Target, an Actinomycetes carrier domain-containing protein: MMSAQSPEAIIQAHWCDVLGVEEALPEDGFFELGGHSLLAIELLERIESELGIEIPADVLFVEGTLSAVLNAAGKAMAQ

Starting antibody Fv: VH: EVQLVESGGGLVQPGKSLKLSCEASGFTFSTFGMHWVRQAPGRGLESVAYISGSSSNIKYADAVKGRFTVSRDNAKNLLFLQMNILKSEDTAMYYCARFQLNNDYWGQGTMVTVSS VL: DIQMTQSPSSLPASLGDRVTINCQASQDIGNALNWYQQKPGKAPKLLIYYASFLQDGVPSRFSGSGSGRDSSFTISSLESEDIGSYYCQQSRTSLFTFGPGTKLEIK

A model of the two together, with the target as the first chain:
């Protein structure tokens, strides 16, 4: 599969790796899947370092879904 | 097109200070983290500093912590590197860069020579 | 900081050779590993990103593999334009670190 080439695929891969899950669905909640604040910081750091964009922490701590993270990343990169 | 142009390099004596600037154009500067990378003559690449788009995440290489300060002015599309207490080992070409997965941009660099 | 090492430091090779450069990270970086080529007097050029993906416009004779701590970069058949220095670089953390470089020379 070619999924690791796109920014979305990169984010999904890190989401899965940080949480220890096999798949990433848009409605999935980071904290509902066993995430906590240290893992959230790790995820956001990986996204920032690889994609060069900063995702606001409240995207995870307030909204908490994969779709919220993907949407925030897409808006930042659309610039 | 994305352009990064460094300035402010020159010859300075050890212990003195120098401030580098990088002017960015062709992209929304405020949304991207920015990097300073240096290369001593005949040597390899070395990351110096990182600053996130909002300046909320700042990182420094161990060799420059406490001596160098990275900052940015998002209204003017400028990235800065304040270099204090310069040492001969700081002699290098200094590049500003933007990295995004496979979408990399480098400036042409500005030379800093620290010599007595 | 994540330290990166690279071997060999200097690589004399003949046209048509298969060449391999190795890179090691001081900790697990997953697939967050890139490979750059640098010609004298020029900015570095990205060849391979995220361990194994070929950058647009880069010839298919270039490849990368590995994950975790150990990665490698291969040129399947060396051409004269491949002379230069090669660097691995980790992107797992916001402050990137580069390997010390490998100088590839035609002998």
């Amino acid at each position: 599969m070619m999924s690791a080439q796109s920014p979305e695929a990169i984010i999904q891969a890190h989401w899965c790796d940080v949480l220890g899950v096999e798949e990433a669905l848009p409605e999935d909640g980071f904290f509902e899947l066993g995430g906590h604040s240290l893992l959230a910081i790790e995820l956001l750091e990986r996204i920032e370092s690889e994609l060069g964009i900063e995702i606001p922490a409240d995207v995870l701590f307030v909204e908490g879904t994969l779709s919220a993270v993907l949407n925030a990343a897409g808006k930042a990169m659309a610039q | 097109e994305v352009q990064l142009v460094e300035s402010g390099g020159g010859l300075v004596q050890p212990g003195k200070s120098l401030k580098l600037s990088c002017e960015a154009s062709g992209f929304t500067f405020s949304t991207f983290g920015m990097h300073w990378v240096r290369q001593a003559p005949g040597r390899g690449l070395e990351s110096v500093a990182y600053i996130s788009g909002s300046s909320s995440n700042i990182k420094y290489a161990d060799a420059v912590k406490g001596r160098f300060t990275v900052s940015r002015d998002n209204a003017k599309n400028l990235l800065f590197l304040q270099m204090n207490i310069l040492k001969s080992e700081d002699t290098a070409m200094y590049y500003c860069a933007r990295f995004q997965l496979n979408n990399d941009y480098w400036g042409q660099g500005t030379m800093v020579t620290v010599s007595s | 900081d994540i330290q990166m090492t690279q071997s060999p430091s200097s690589l004399p090779a003949s046209l048509g050779d298969r060449v391999t450069i190795n890179c090691q990270a001081s900790q697990d970086i997953g697939n967050a590993l890139n490979w750059y080529q640098q010609k004298p007097g020029k900015a570095p050029k990205l060849l391979i990103y995220y361990a194994s993906f070929l950058q647009d416009g880069v010839p298919s004779r270039f490849s990368g593999s590995g994950s975790g701590r150990d990665s490698s970069f291969t040129i399947s058949s060396l051409e004269s334009e491949d002379i230069g220095s090669y660097y691995c670089q980790q992107s797992r953390t916001s402050l990137f670190t580069f390997g010390p470089g490998t100088k590839l020379e035609i002998k």

The site centered on target residues E45 to E54, the end of a helix and the loop after it. Heavy CDR-H2 faced target E48 and E54, CDR-H1 lay against target G52 and I53, and CDR-H3 met target I10, E50 and L51. The light chain covered the helix around target S49 and reached the target's N-terminus.

Numbering is sequential along each chain, with no antibody scheme applied. All structures and binding effects here were computed, and would need confirming by experiment. Each variant was compared with the parent sequence, meaning the best design up to that point.

## Variant 1: CDR-H3 and CDR-L2

Our model estimated that heavy Q100W with light F53L greatly diminished binding. The tryptophan kept the glutamine's contacts with target L51 and also reached target M77. The leucine still touched target Q5 but gave up target A4, and light F96 came away from target S49. The bulky indole may have shifted the fit, though neither substitution was tested alone. Both were dropped.

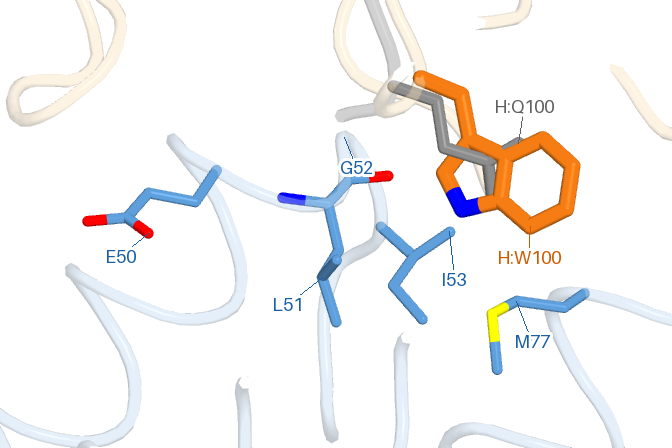
Heavy Q100W beside target L51 and M77, with the old side chain in gray, the new one in orange and target residues in blue. Throughout, dashed lines are the polar contacts of just the one model drawn; the description keeps to bonds found in a majority of the models.

## Variant 2: CDR-H2 and CDR-L1

As for heavy G53I with light A32P, the binder ended up with far worse predicted binding, so the parent sequence stayed. The glycine had only grazed target E54, and the alanine target E50. The variant could not be placed reliably on the target. A branched side chain and a proline both restrict the backbone, so either might have distorted its loop.

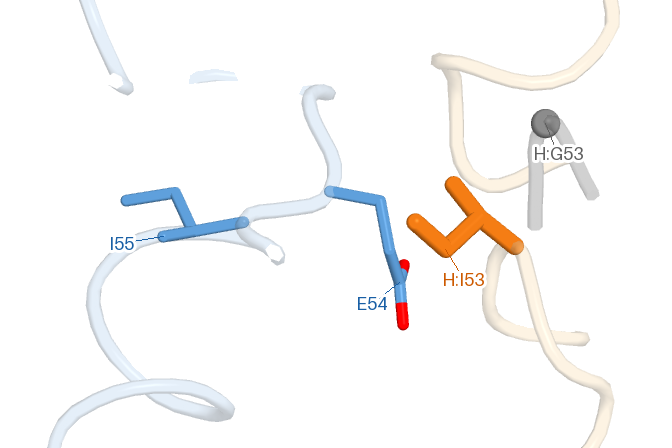
Heavy G53I near target E54 and I55.

## Variant 3: CDR-H2 and the light framework

The heavy S54R and light Y49R variant was assessed next, and its modelled binding was far weaker than that of the parent sequence. Heavy R54 hydrogen-bonded to target E54, as the serine had, and light R49 reached the backbone of target E50, whereas the tyrosine had only brushed target Q5. However, heavy Q100 lost target L51, and heavy L101 lost its backbone bond to target E50. Arginine looks attractive against an acidic surface, but disturbing CDR-H3 probably outweighed any benefit. Neither was kept.

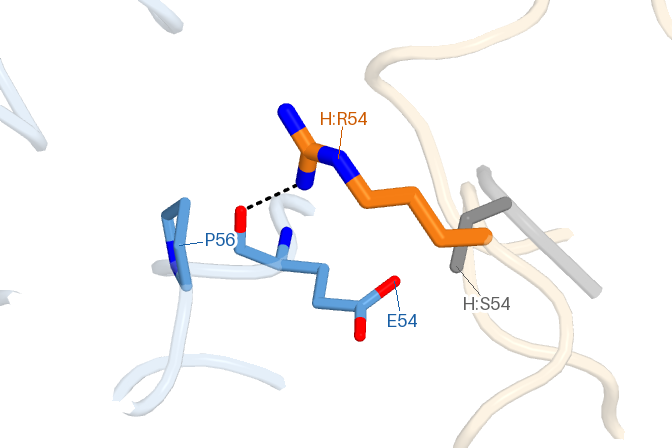
Heavy S54R near target E54 and P56.

## Variant 4: CDR-H1 and CDR-L3

Our model estimated that heavy T28Q with light T93L left binding about the same. Heavy position 28 lost its contact with target Q79, while light position 93, previously marginal, bonded to target S49 through its own backbone. Heavy T31 traded target Q79 for A76, and light S94 released target E45. These gains and losses seem to have cancelled, and the parent sequence was retained.

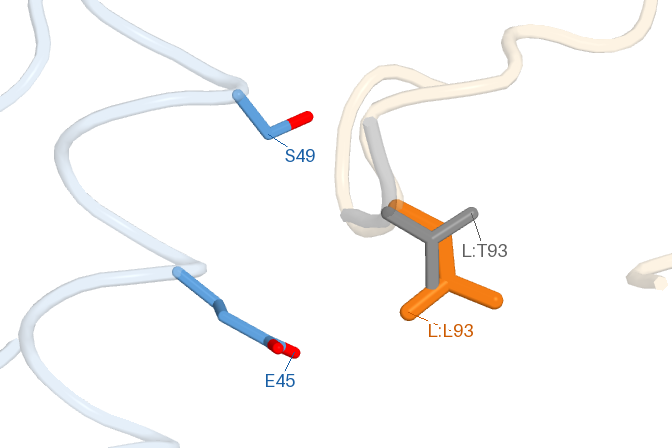
Light T93L beside target E45 and S49.

## Variant 5: CDR-H1 and CDR-H3

With heavy T31D and heavy Q100A, the binder was predicted to bind worse. The aspartate replaced packing against target Q79 with a hydrogen bond, and paired its backbone with that of target E54. The alanine gave up the glutamine's hold on target L51. Either that loss or extra negative charge near an acidic site could have been responsible, and the pair was discarded.

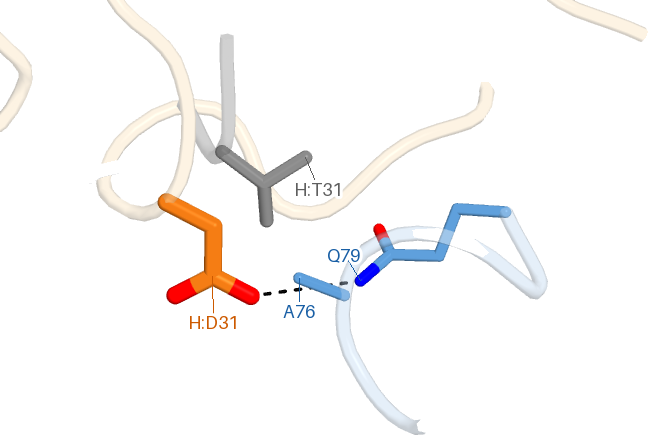
Heavy T31D near target A76 and Q79.

## Variant 6: CDR-L3

Light R92F was assessed alone, and its computed binding was stronger than that of the parent sequence. The arginine had rested against target R46, putting like charges close together. Phenylalanine kept that packing without the repulsion, and an aromatic ring is generally a good partner for arginine, which may explain the gain. Light positions 91 and 92 lost their backbone bonds to target S49, while light S94 gained one. Light R92F was carried forward.

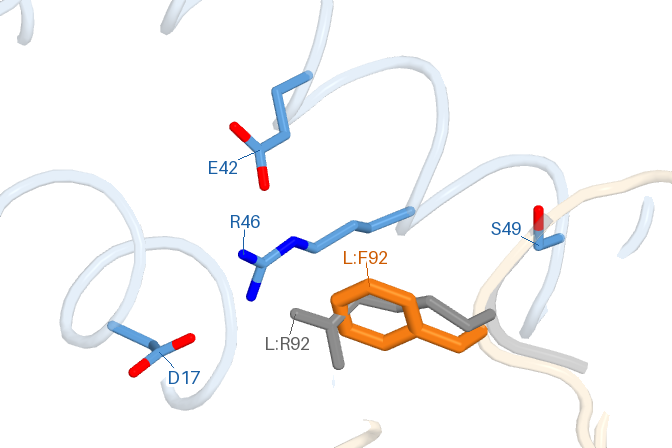
Light R92F with target D17, E42, R46 and S49.

## Variant 7: CDR-H2 and CDR-L3

Our model estimated that heavy Y50L with light S91N sharply reduced binding. Heavy Y50 had both packed against and hydrogen-bonded to target E48, and light S91 had bonded to target E50. No dependable complex emerged, so the new contacts are unknown. Leucine lacks the tyrosine's hydroxyl, and asparagine may have been too long for the serine's place. Both were rejected.

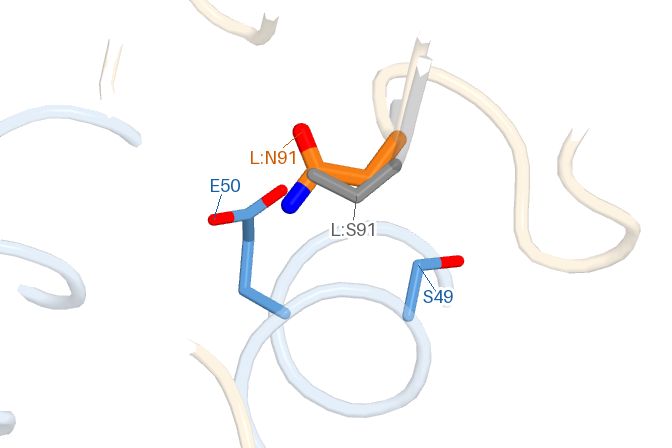
Light S91N near target S49 and E50, with the variant laid onto the earlier design's pose.

## Variant 8: CDR-L1 and CDR-L2

As for light A32S with light F53Y, the binder ended up binding better in the prediction. The alanine had hardly reached target E50, whereas the serine hydrogen-bonded to it. The tyrosine lay against target Q5 as the phenylalanine had, and light Y50 picked up target A13. A small hydroxyl donor beside a carboxylate is a plausible explanation, but the substitutions were not separated. Both joined the parent sequence.

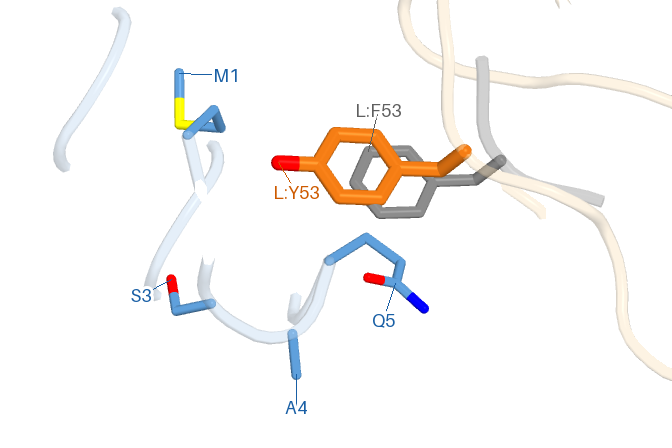
Light F53Y beside target M1, S3, A4 and Q5.

## Variant 9: CDR-H3 and CDR-L3

For the heavy D104H and light S94T variant, expected binding was on par with that of the parent sequence. Heavy position 104 made no lasting target contact with either residue. Light S94 had bonded to target S49, while the threonine bonded to target E45 and nestled against target E45, E48 and S49. The extra packing brought no evident advantage, and neither substitution was adopted.

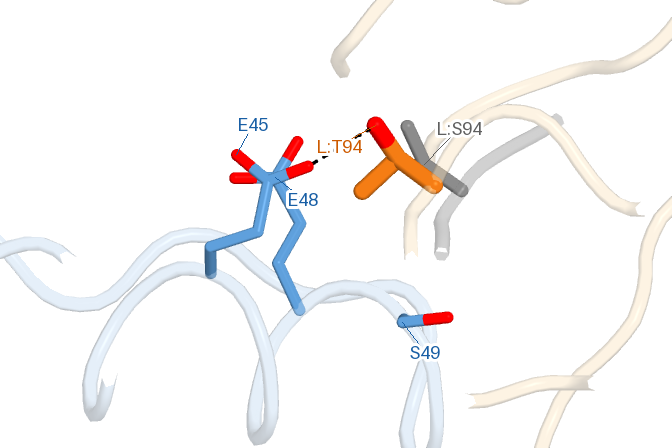
Light S94T with target E45, E48 and S49.

## Variant 10: CDR-H2

Our model estimated that heavy S52H with heavy S56H severely diminished binding. Both serines had hydrogen-bonded to target E54, and the variant had no trustworthy placement. Histidine can donate hydrogen bonds too, so the likelier problem was fitting the rings around a closely held glutamate. The serines stayed.

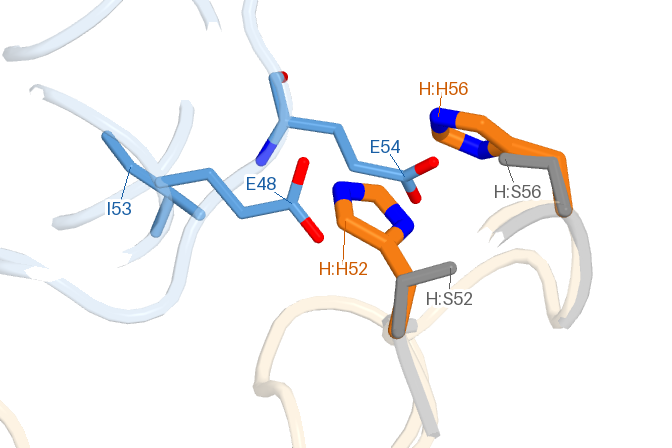
Heavy S52H and S56H near target E48, I53 and E54, superimposed on the earlier design's pose.

## Variant 11: CDR-H1 and the light framework

With heavy F32I and light Y49K, the binder was predicted to bind far worse. Heavy F32 had covered target I53, which the isoleucine scarcely reached. The lysine lost the tyrosine's packing against target Q5 and only skimmed target E50. As in variant 3, CDR-H3 lost contacts with target E50 and L51, suggesting that a long cation at light position 49 unsettled that loop. The parent sequence stood.

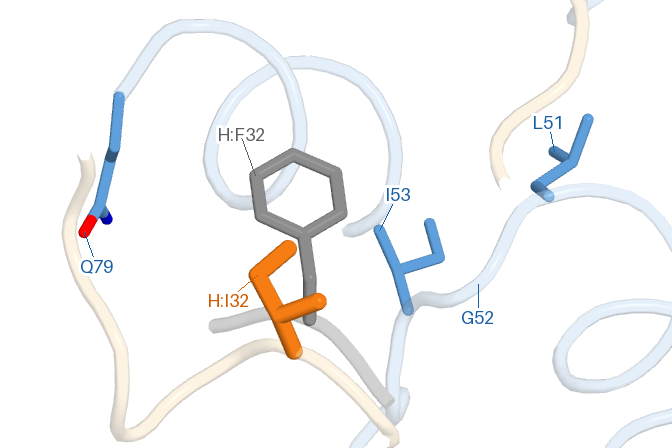
Heavy F32I near target L51, G52, I53 and Q79.

## Variant 12: CDR-H1 and CDR-H2

The variant assessed here carried heavy G33S and heavy S52Y, and its modelled binding was much weaker than that of the parent sequence. Heavy S33 preserved the backbone bond to target G52 and added packing there. Heavy position 52 switched its hydrogen bond from target E54 to E48, while heavy Y50 and N57 both lost target E48. The larger residues apparently displaced established partners, and were not kept.

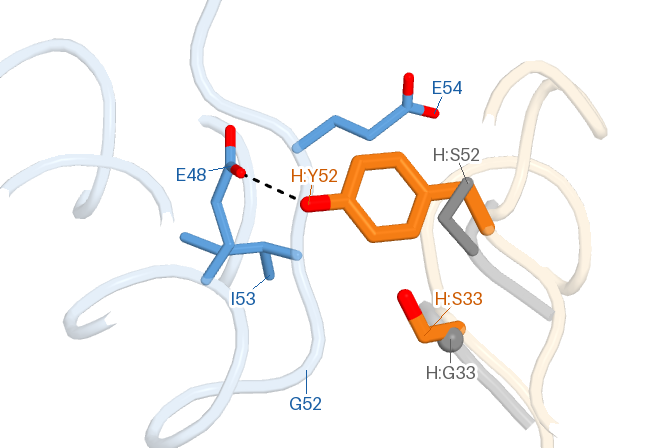
Heavy S52Y and G33S with target E48, G52, I53 and E54.

## Variant 13: CDR-H1

Our model estimated that heavy G33Q alone greatly weakened binding. The glutamine retained the backbone bond to target G52 and added a bond to the backbone of target E48. Yet heavy F32 lost target I53, and heavy Y50 again lost target E48. Together with variant 12, this suggested that a side chain here crowds its neighbors. The glycine remained.

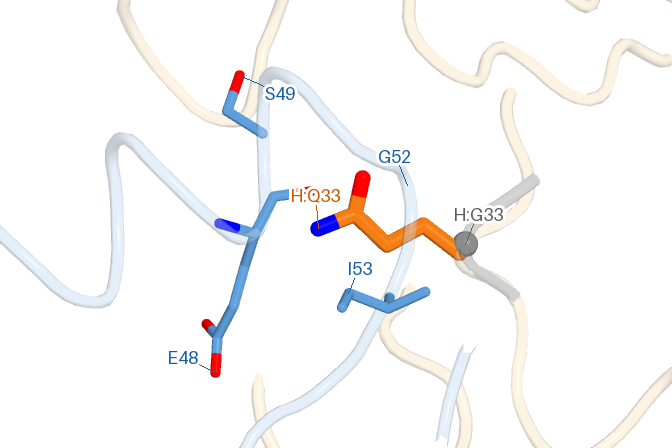
Heavy G33Q beside target E48, S49, G52 and I53.

## Variant 14: The light framework and CDR-L3

As for light Y49H with light F96Y, the binder ended up with worse predicted binding. The histidine exchanged packing against target Q5 for a bond to its backbone and contact with target A4. Light Y96 bonded to the backbone of target S49, a residue the phenylalanine had only brushed. Light Y50 lost target A13, but the contacts did not clearly explain the decline. Both substitutions were dropped.

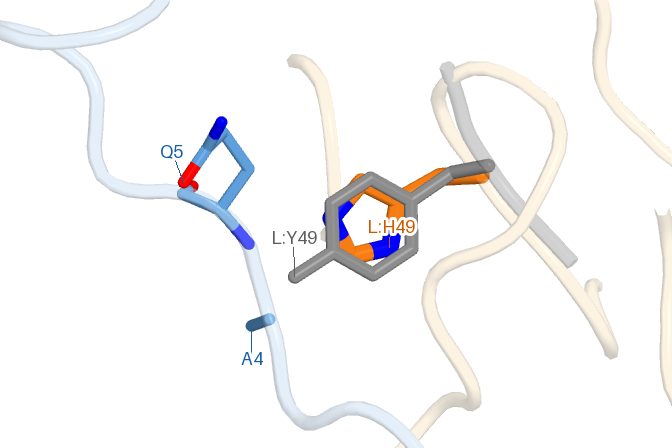
Light Y49H near target A4 and Q5.

## Variant 15: Light positions 49 and 96

For the light Y49F and light F96W variant, computed binding was far weaker than that of the parent sequence. Light F49 still lay against target Q5, and light position 96 remained in only glancing contact with target S49. Light S94 lost its bond to target S49 as light S91 gained one, and light Y50 lost target A13. These shifts seem small for such a drop, which might reflect the missing hydroxyl or the indole's bulk. Neither substitution was retained.

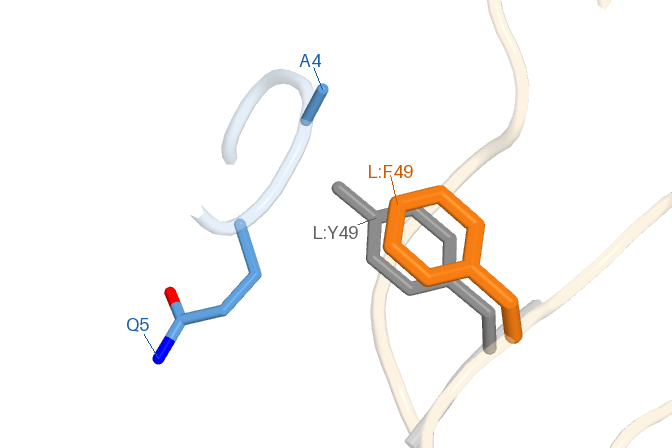
Light Y49F near target A4 and Q5.

## Variant 16: CDR-H1 and CDR-H2

Our model estimated that heavy F32E with heavy N57G strongly diminished binding. The substitutions removed the ring resting on target I53 and the amide bonded to target E48, and no convincing complex was found. A carboxylate is a poor match for isoleucine, and glycine may have loosened CDR-H2. The parent sequence was unchanged.

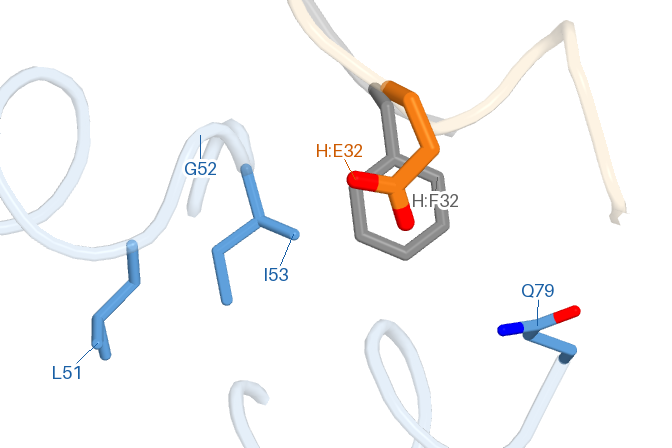
Heavy F32E near target L51, G52, I53 and Q79, overlaid on the earlier design's pose.

## Variant 17: CDR-H3 and CDR-L3

With heavy Q100A and light F96H, the binder was predicted to bind better. The alanine only skimmed target L51 and M77, where the glutamine had packed. The histidine turned a marginal contact into a hydrogen bond with the backbone of target S49. Tyrosine had made that bond in variant 14, so perhaps the smaller ring made it with less crowding. Heavy Q100A had also appeared in the unfavorable variant 5, and neither substitution can be credited alone. Both were carried forward.

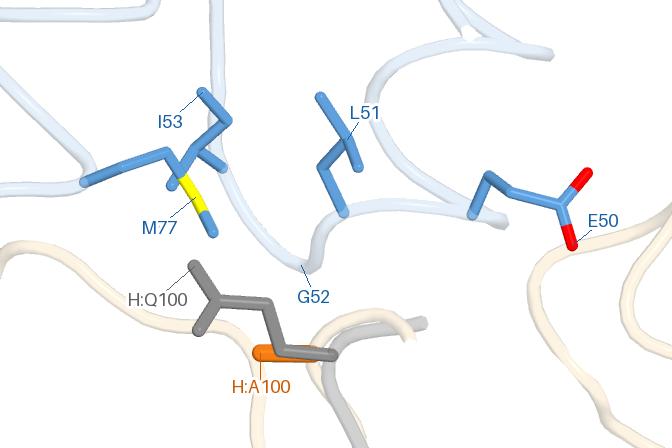
Heavy Q100A with target E50, L51, G52, I53 and M77.

## Variant 18: CDR-L2 and CDR-L3

The light Y53F and light F92R variant restored two starting residues, and its expected binding was on par with that of the parent sequence. Light F53 lost the hydrogen bond to target Q5 but spread over target M2, S3 and Q5. Light R92 again sat near the like charge of target R46, and regained its backbone bond to target S49. The advantage seen in variant 6 may therefore have depended on context, or been offset here. The parent sequence was kept.

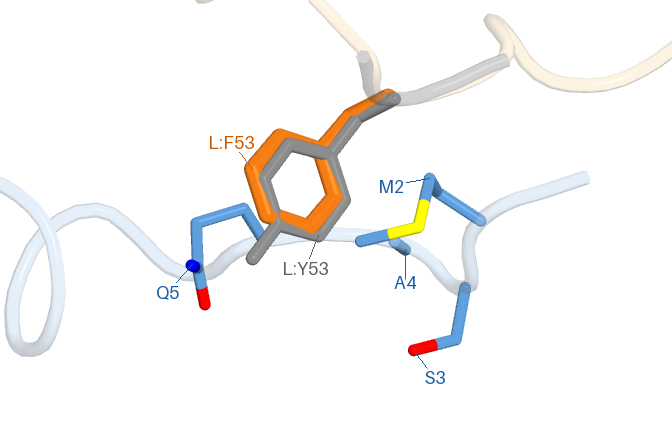
Light Y53F beside target M2, S3, A4 and Q5.

## The resulting design

The best design was variant 17, carrying heavy Q100A and light A32S, F53Y, R92F and F96H. Its predicted binding was far better than that of the starting Fv, and its interface was modelled with confidence.

Final sequence: VH: EVQLVESGGGLVQPGKSLKLSCEASGFTFSTFGMHWVRQAPGRGLESVAYISGSSSNIKYADAVKGRFTVSRDNAKNLLFLQMNILKSEDTAMYYCARFALNNDYWGQGTMVTVSS VL: DIQMTQSPSSLPASLGDRVTINCQASQDIGNSLNWYQQKPGKAPKLLIYYASYLQDGVPSRFSGSGSGRDSSFTISSLESEDIGSYYCQQSFTSLHTFGPGTKLEIK

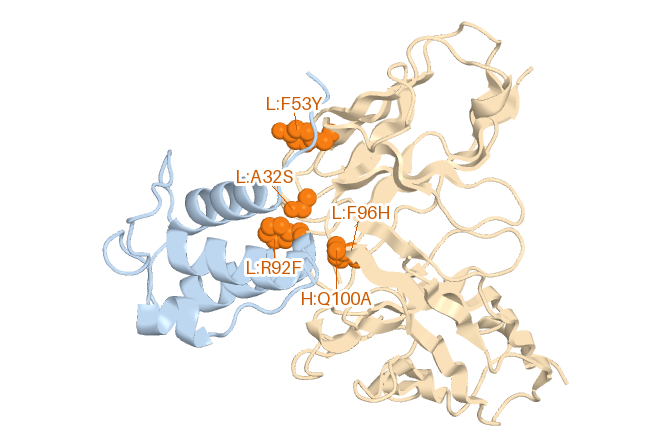
The whole final complex, with the target in pale blue, the binder in pale orange and side chains that differ from the start as orange spheres.

## What this target wants

The predictions favored neutral hydrogen-bond donors around the target's glutamates: heavy Y50 and N57 for target E48, heavy S52, S54 and S56 for target E54, and light S32 and S91 for target E50. They also favored close backbone pairing, with glycine at heavy position 33 against target G52 and heavy L101 against target E50. Hydrophobic support came from heavy F32 on target I53 and M77, and heavy L101 on target P7, I10 and L51.

On the light chain, the favored design used tyrosines at positions 49, 50 and 53 to cover target A4, Q5 and I10. Light H96 met target S49, in combination with the small heavy A100. Light F92 suited target R46, although light positions 53 and 92 tolerated being reverted together.

The predictions argued against enlarging heavy G33 or the small CDR-H2 residues, removing the rings at heavy positions 32 and 50, replacing light Y49, or putting tryptophan at heavy position 100 or light position 96. Apart from heavy G33Q, those warnings rest on paired substitutions. Positive charge was no shortcut to this acidic site, and new contacts were disfavored when they came at the expense of the existing hold on target E48 or E50.